Researcher: How can a binder cover exposed hydrophobic side chains when lysines and arginines surround them? That is the problem on this RelE family toxin, from a Piscirickettsia type II toxin-antitoxin system.

The target is: MPTYELRFKKSAIKDLTKITKSLPKSKRRLLKEQIDSLSYNPQPENSKKLKGYDSLYRVNMDNYRVVYTIEKGCIYIIEVILVAHRGEVYKLLKQMKVT

The starting 64-residue minibinder is: QEEKLKKEFEEAFAGFKEAKGRDKKLAKKYFKKAAKIFKKALKNGFDAFDIFAAKYLEVLVDAD

Here is the predicted structure of the unmutated complex.
């Protein structure tokens, strides 16, 4: 089974920088481990494809939602687009004009 | 300029990994250096730093 390469948009890195400042170390590690697991299981049971968008998925990780794309080409890629608190995902995607 | 920032980031990341768990002051010094370099790369739009995002996240996670 192929392992997906994890990539991060600049927006996701900005999100994660802010979030890690507000989390205790154990929760930071948990969040990172959950994001890393997407490279082995890109559609875990707590994920879903977002309606109204062509190739966006969301996975729930505690109080946070991780929005990402899955690309299956010459290499298999997961790109994390944003990380948001629950209830914020749709608002932020609309602001980014993601389709 | 981008290649120089990449080298500096990798040196700061390596310094952080070596110092963490052994020397808290030194680890914090390298953490601050890595964060400053990475923020500068993001501000300048250096696409090559996308490859190092996982390393930066590891620094953020392991920071005291």
């Amino acid at each position: 089974m192929p392992t997906y390469e994890l990539r991060f948009k600049k927006s996701a890195i900005k999100d994660l920088t802010k979030i890690t400042k507000s989390l205790p170390k154990s929760k930071r590690r948990l969040l990172k481990e959950q994001i890393d697991s997407l490279s082995y299981n890109p559609q875990p049971e707590n994920s879903k494809k977002l309606k109204g968008y062509d190739s966006l998925y969301r996975v729930n990780m505690d109080n946070y939602r991780v929005v990402y794309t899955i690309e299956k080409g010459c290499i298999y890629i997961i790109e994390v687009i944003l990380v948001a608190h629950r209830g914020e995902v749709y608002k932020l995607l609309k602001q980014m004009k993601v389709t | 300029q981008e290649e120089k920032l990449k080298k500096e980031f990798e040196e700061a990341f390596a310094g952080f990994k070596e110092a963490k768990g052994r020397d808290k002051k030194l680890a914090k010094k390298y953490f601050k250096k890595a964060a400053k370099i990475f923020k500068k790369a993001l501000k300048n739009g250096f696409d090559a730093f996308d490859i190092f995002a996982a390393k930066y996240l590891e620094v953020l996670v392991d920071a005291d």

Modeller: The binder's third helix lays Ala53, Tyr56 and Leu57 over a patch formed by target Phe8, Ile13 and Leu16. Its acidic end pairs with target Lys25 and Arg29. All structures and binding effects here are computed estimates, awaiting experimental confirmation. Each trial is compared with the reference, the best design so far.

Researcher: Is binding lower or higher with aspartate in place of Val61, glutamate in place of both Asp62 and Ala63, and tyrosine in place of Asp64?

Modeller: Much lower, by prediction. In the reference, Val61 rests against target Arg28, Arg29 and Lys32, while Asp62 and Asp64 form salt bridges. The variant cannot be placed reliably, and no single edit can be blamed.

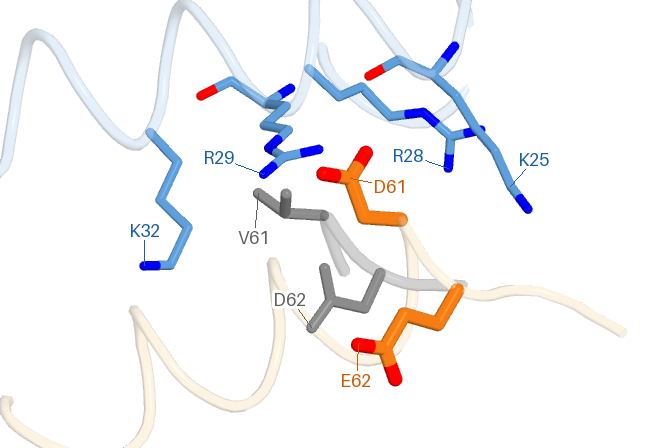
Aspartate in place of Val61 and glutamate in place of Asp62 near target Lys25, Arg28, Arg29 and Lys32, with old side chains gray, new ones orange and target residues blue. In every panel, a dashed line is a polar contact in that particular model; the text counts only contacts that most of the models share.

Researcher: With isoleucine in place of Val61 and glutamate in place of Asp64, would the binder hold more firmly?

Modeller: No, less firmly, the prediction says. Both edits keep their chemistry but add a carbon, which might disturb the fit at target Arg28 or Lys25. The new contacts are too uncertain to tell.

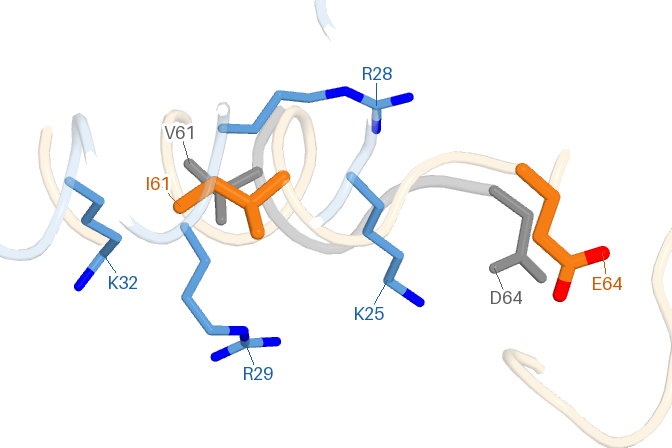
Isoleucine in place of Val61 and glutamate in place of Asp64, near target Lys25 and Arg28.

Researcher: Are glutamate in place of Leu42 and alanine in place of Asp47 expected to increase affinity?

Modeller: No, little change is expected, so the reference stays. Asp47's salt bridge to target Lys10 disappears, but Glu42 lies against that lysine and adds a backbone hydrogen bond, perhaps compensating.

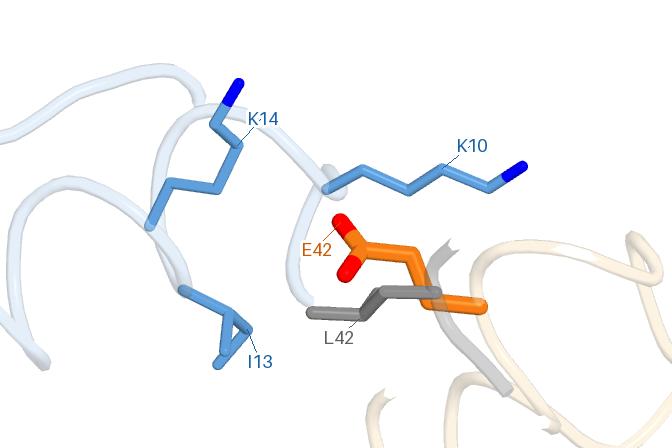
Glutamate in place of Leu42, near target Lys10, Ile13 and Lys14.

Researcher: Characterise the outcome of lysine in place of Asp50, glycine in place of Val61, arginine in place of Asp62 and histidine in place of Asp64.

Modeller: Predicted binding is greatly impaired, with no dependable bound arrangement. Glycine lacks valine's packing surface, and the acids that paired with target Lys25 and Arg29 are gone. Added positive charge probably suits this basic site poorly.

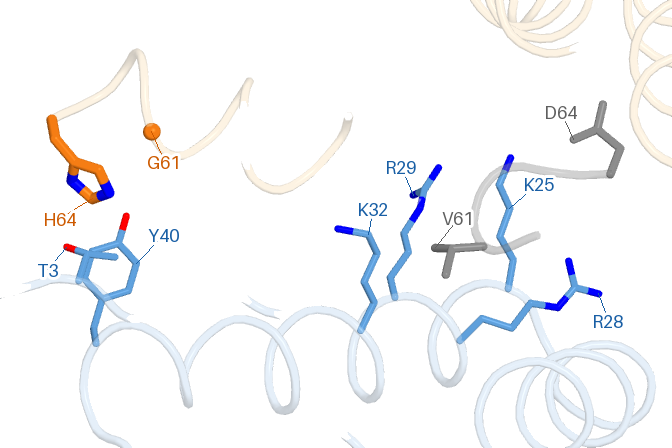
Glycine in place of Val61 and histidine in place of Asp64, overlaid on the earlier pose near target Lys25, Arg28, Arg29 and Lys32.

Researcher: Is binding lower or higher with phenylalanine in place of Leu57?

Modeller: Higher, as modelled, and this becomes the reference. The ring keeps leucine's contacts with target Phe8, Leu16 and Lys32 and also reaches Ile35, suggesting a better-filled hydrophobic hollow. Binder Ala54 now meets target Phe8, although binder Asp50 sits near the like-charged target Glu79.

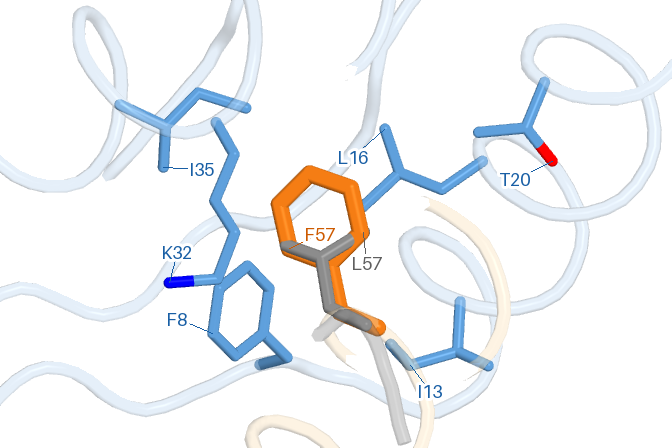
Phenylalanine in place of Leu57, near target Phe8, Leu16, Lys32 and Ile35.

Researcher: Would tyrosine in place of Asp47 and leucine in place of Phe57 give a firmer hold?

Modeller: No, a weaker one is predicted. Position 47 has no lasting contact in either design, while Leu57 loses target Phe8 and Ile35. The missing ring is the likelier cause.

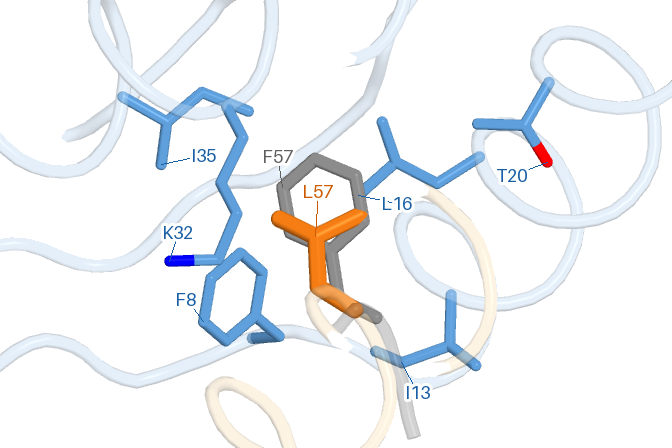
Leucine in place of Phe57, near target Phe8, Leu16 and Ile35.

Researcher: Is glutamine in place of Val61 expected to increase affinity?

Modeller: No, a large decrease is expected, and the binder's placement becomes uncertain. Target Arg28, Arg29 and Lys32 have charged tips but hydrocarbon stems, which compact, nonpolar valine probably suits better than a flexible amide does.

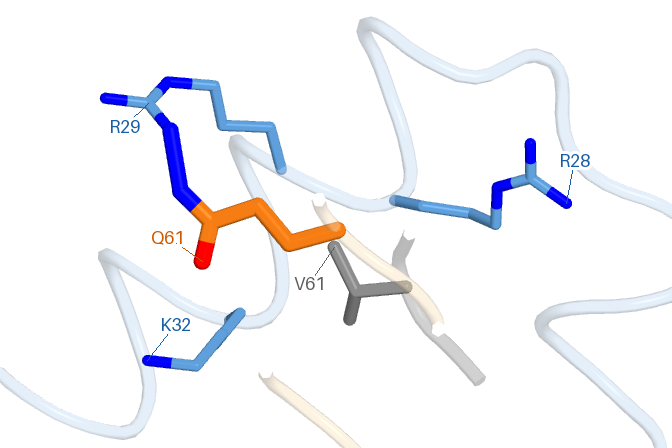
Glutamine in place of Val61, near target Arg28, Arg29 and Lys32.

Researcher: Characterise the outcome of phenylalanine in place of Leu42 and methionine in place of Phe57.

Modeller: Computed binding is severely impaired. Leu42 lies against target Lys10 and Lys14 in the reference. A ring might crowd them, or methionine might fill Phe57's hollow poorly, but there is no trustworthy structure to decide.

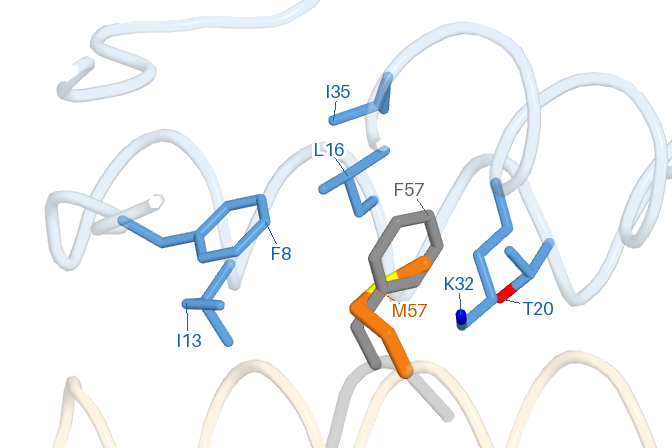
Methionine in place of Phe57, near target Phe8, Leu16 and Ile35.

Researcher: Is binding lower or higher with methionine in place of Ala54 and tyrosine in place of Asp64?

Modeller: Far lower, by prediction. One edit adds bulk beside target Phe8, and the other removes an acid that grazes target Lys25. Either could matter, and the new contacts are unresolved.

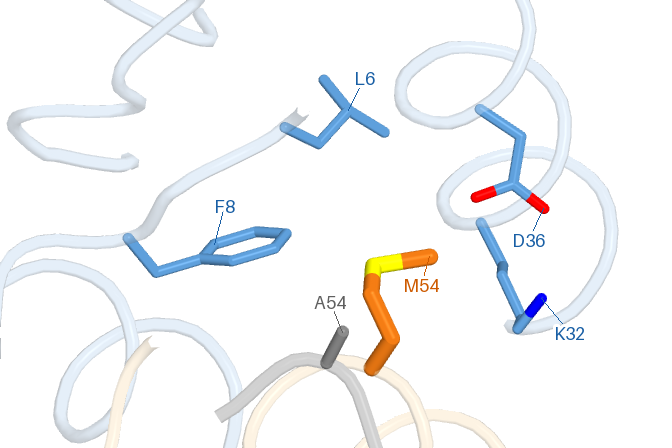
Methionine in place of Ala54, near target Leu6, Phe8, Lys32 and Asp36.

Researcher: Would the binder hold more firmly with threonine in place of Phe38?

Modeller: No, the predicted hold is about the same, and the reference stays. Threonine gives up the ring's contact with target Ile13, so that contact seems dispensable.

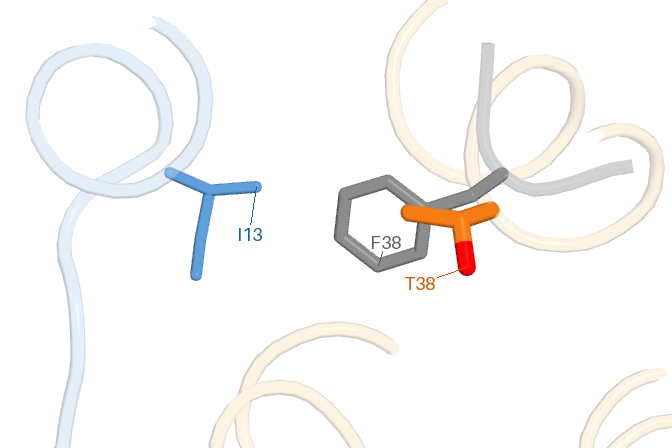
Threonine in place of Phe38, near target Ile13.

Researcher: Are serine in place of Ala48 and isoleucine in place of Asp50 expected to increase affinity?

Modeller: Yes, an increase is expected, and both enter the reference. Ile50 removes a negative charge near target Glu79 and meets target Phe8, though Ala54's contact there fades. Position 48 makes no persistent contact, so isoleucine is the likelier contributor, but it is not tried alone.

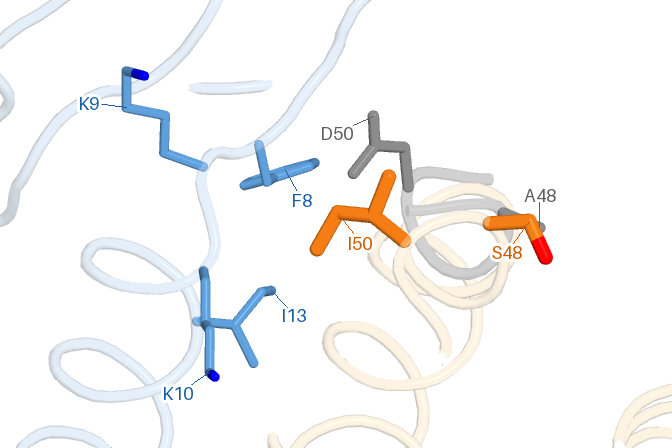
Isoleucine in place of Asp50 and serine in place of Ala48, with target Phe8, Lys9, Lys10 and Ile13.

Researcher: Characterise the outcome of methionine in place of Phe38 and tyrosine in place of Asp64.

Modeller: Modelled binding is greatly impaired. Met38 loses target Ile13. Tyr64 trades the salt bridge to target Lys25 for contact with Lys21 and a backbone hydrogen bond to Arg28, while binder Asp62 and Ala63 lose their backbone hydrogen bonds. Since threonine is tolerated at 38, the disturbed tail is the stronger suspect.

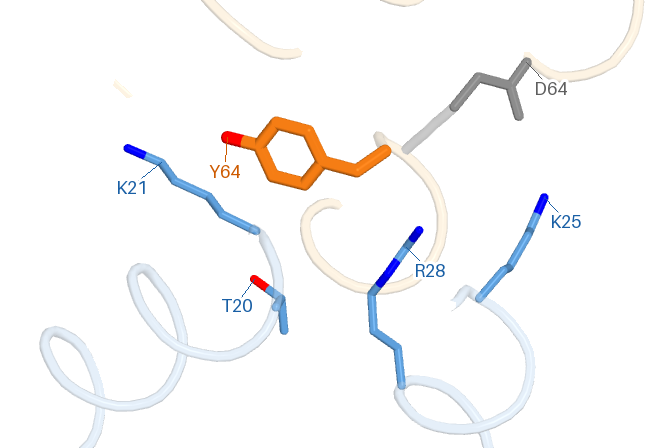
Tyrosine in place of Asp64, near target Lys21, Lys25 and Arg28.

Researcher: Is binding lower or higher with glutamate in place of Ala14, arginine in place of Lys28, methionine in place of Leu42 and proline in place of Ala54?

Modeller: Neither; the prediction is essentially the same, and the reference stays. Binder positions 14 and 28 do not engage the target. Met42 touches target Lys10 as leucine does, and Pro54 meets target Phe8 more fully, without net benefit.

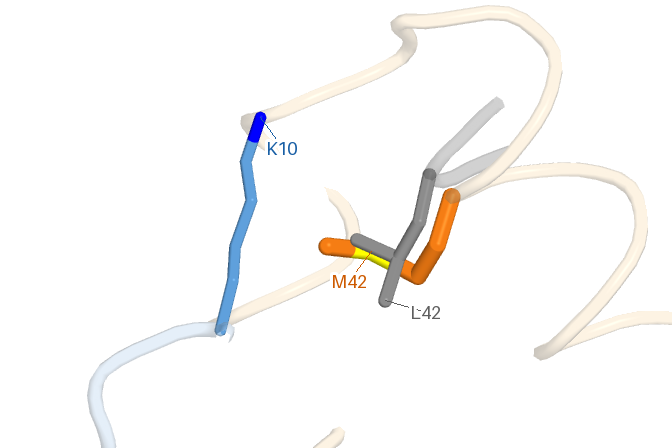
Methionine in place of Leu42, near target Lys10.

Researcher: Would the hold be firmer with isoleucine in place of Phe38, methionine in place of Leu42, proline in place of Ala54 and glutamate in place of Asp62?

Modeller: Yes, far firmer as predicted, and all four enter the reference. Ile38 only brushes target Ile13, while Met42 gains contact with it and a backbone hydrogen bond to target Lys10. Pro54 meets target Phe8 as Ile50 leaves it, and Glu62 makes a salt bridge to target Arg29 that the previous reference lacks. The binder's unedited Phe49 now settles against target Lys9, Lys10 and Ile13, perhaps using room freed at 38. Met42 and Pro54 bring no net gain in the preceding trial, so Ile38, Glu62 or the combination may be responsible.

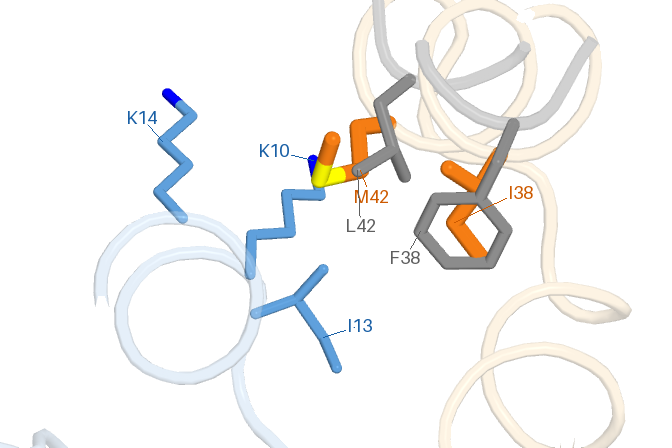
Methionine in place of Leu42 and isoleucine in place of Phe38, near target Lys10, Ile13 and Lys14.

Researcher: Is glycine in place of Ala53 expected to increase affinity?

Modeller: No, a large decrease is expected. Alanine's methyl nestles against target Phe8 and Ile13, which glycine hardly reaches. Binder Met42 loses its hydrogen bond and Phe49 much of its contact. Glycine may also loosen the helix.

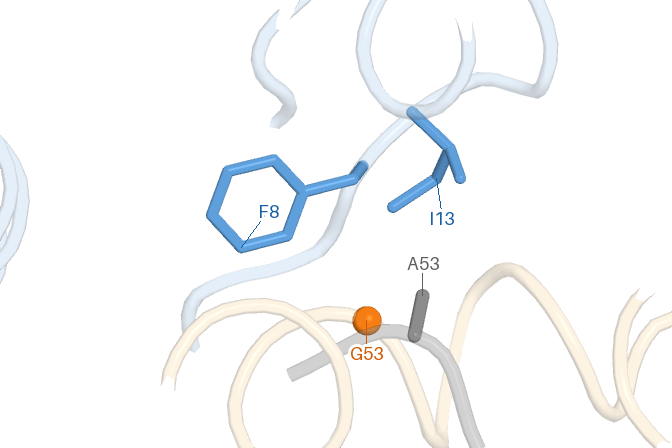
Glycine in place of Ala53, near target Phe8 and Ile13.

Researcher: Characterise the outcome of leucine in place of Phe49, phenylalanine in place of Pro54, methionine in place of Ala63 and glutamine in place of Asp64.

Modeller: Predicted binding is heavily impaired. Leu49 disengages, and Phe54 meets target Leu6 and Asp36 instead of Phe8. The tail loses its hydrogen bond to target Arg28 and its salt bridge to Lys25. These losses cannot be weighed separately.

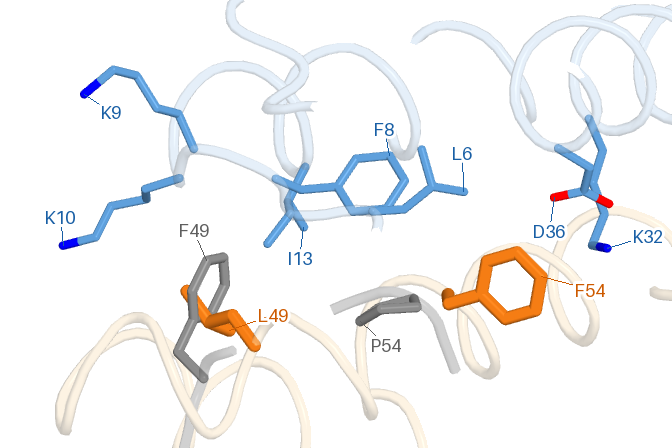
Phenylalanine in place of Pro54 and leucine in place of Phe49, with target Leu6, Phe8, Lys10, Ile13 and Asp36.

Researcher: Is binding lower or higher with tryptophan in place of Met42?

Modeller: Lower, as computed. Tryptophan still touches target Lys10 and Ile13, but the backbone hydrogen bond goes, as do binder Phe49's contacts. The bulky indole seems to displace a useful neighbour.

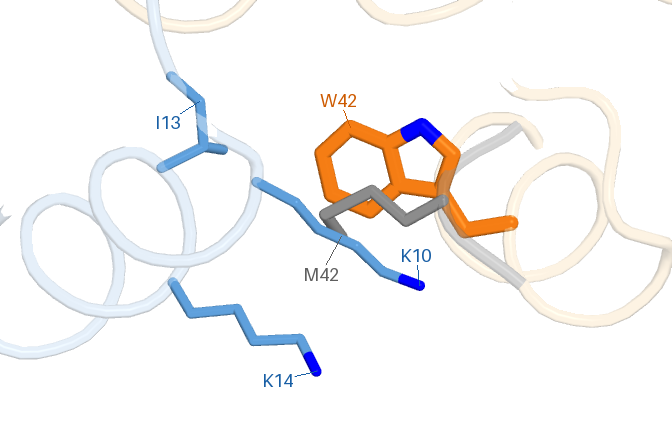
Tryptophan in place of Met42, near target Lys10, Ile13 and Lys14.

Researcher: Would tyrosine in place of Ile50 and leucine in place of Phe57 give a firmer hold?

Modeller: No, the modelled hold is weaker. Tyr50 keeps isoleucine's contact with target Arg7, but Leu57 falls short of target Leu31 and Ile35, again suggesting that the hollow favors a ring.

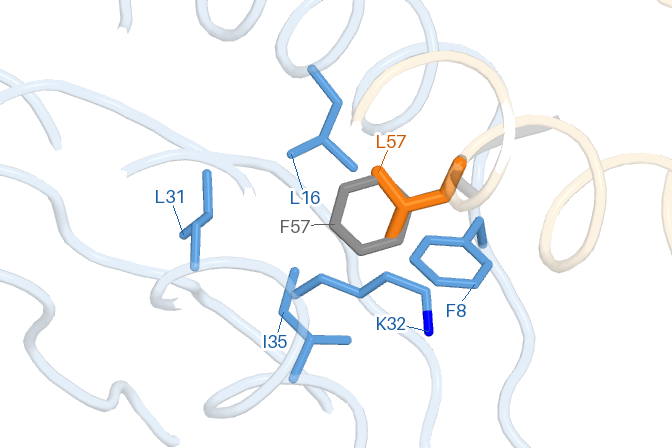
Leucine in place of Phe57, near target Phe8, Leu31 and Ile35.

Researcher: Which design is best overall?

Modeller: The one carrying Ile38, Met42, Ser48, Ile50, Pro54, Phe57 and Glu62. Its predicted binding is far better than the starting design's, and its interface is modelled with confidence.

Its sequence is: QEEKLKKEFEEAFAGFKEAKGRDKKLAKKYFKKAAKIIKKAMKNGFDSFIIFAPKYFEVLVEAD

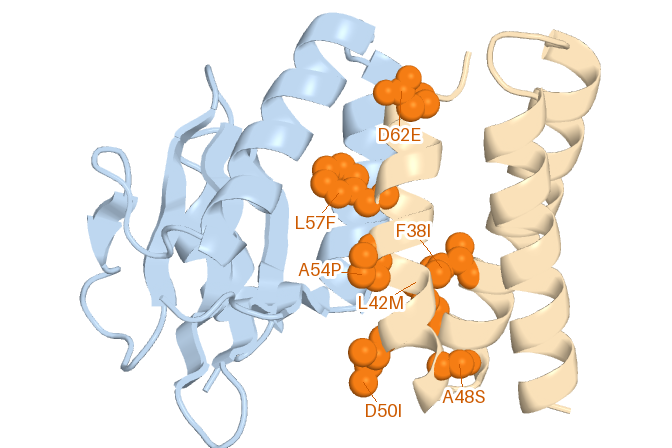
The final complex, with the target pale blue, the binder pale orange and side chains that differ from the start as orange spheres.

Researcher: What does this target want from a binder?

Modeller: The predictions favor a nonpolar face on the third helix: phenylalanine at 57 reaching target Leu31 and Ile35, alanine at 53 against target Phe8 and Ile13, and compact valine at 61 along the basic side chains. Methionine at 42 and phenylalanine at 49 cover target Lys10 and Ile13. Isoleucine at 50 and proline at 54 fit, though their individual worth is unproven. At the tail, the predictions favor acids at 62 and 64, facing target Arg29 and Lys25.

They argue against glycine at 53, leucine at 57, polar side chains at 61 and tryptophan at 42. Every variant lacking the acid at 64 also fares much worse, although each carries other edits too.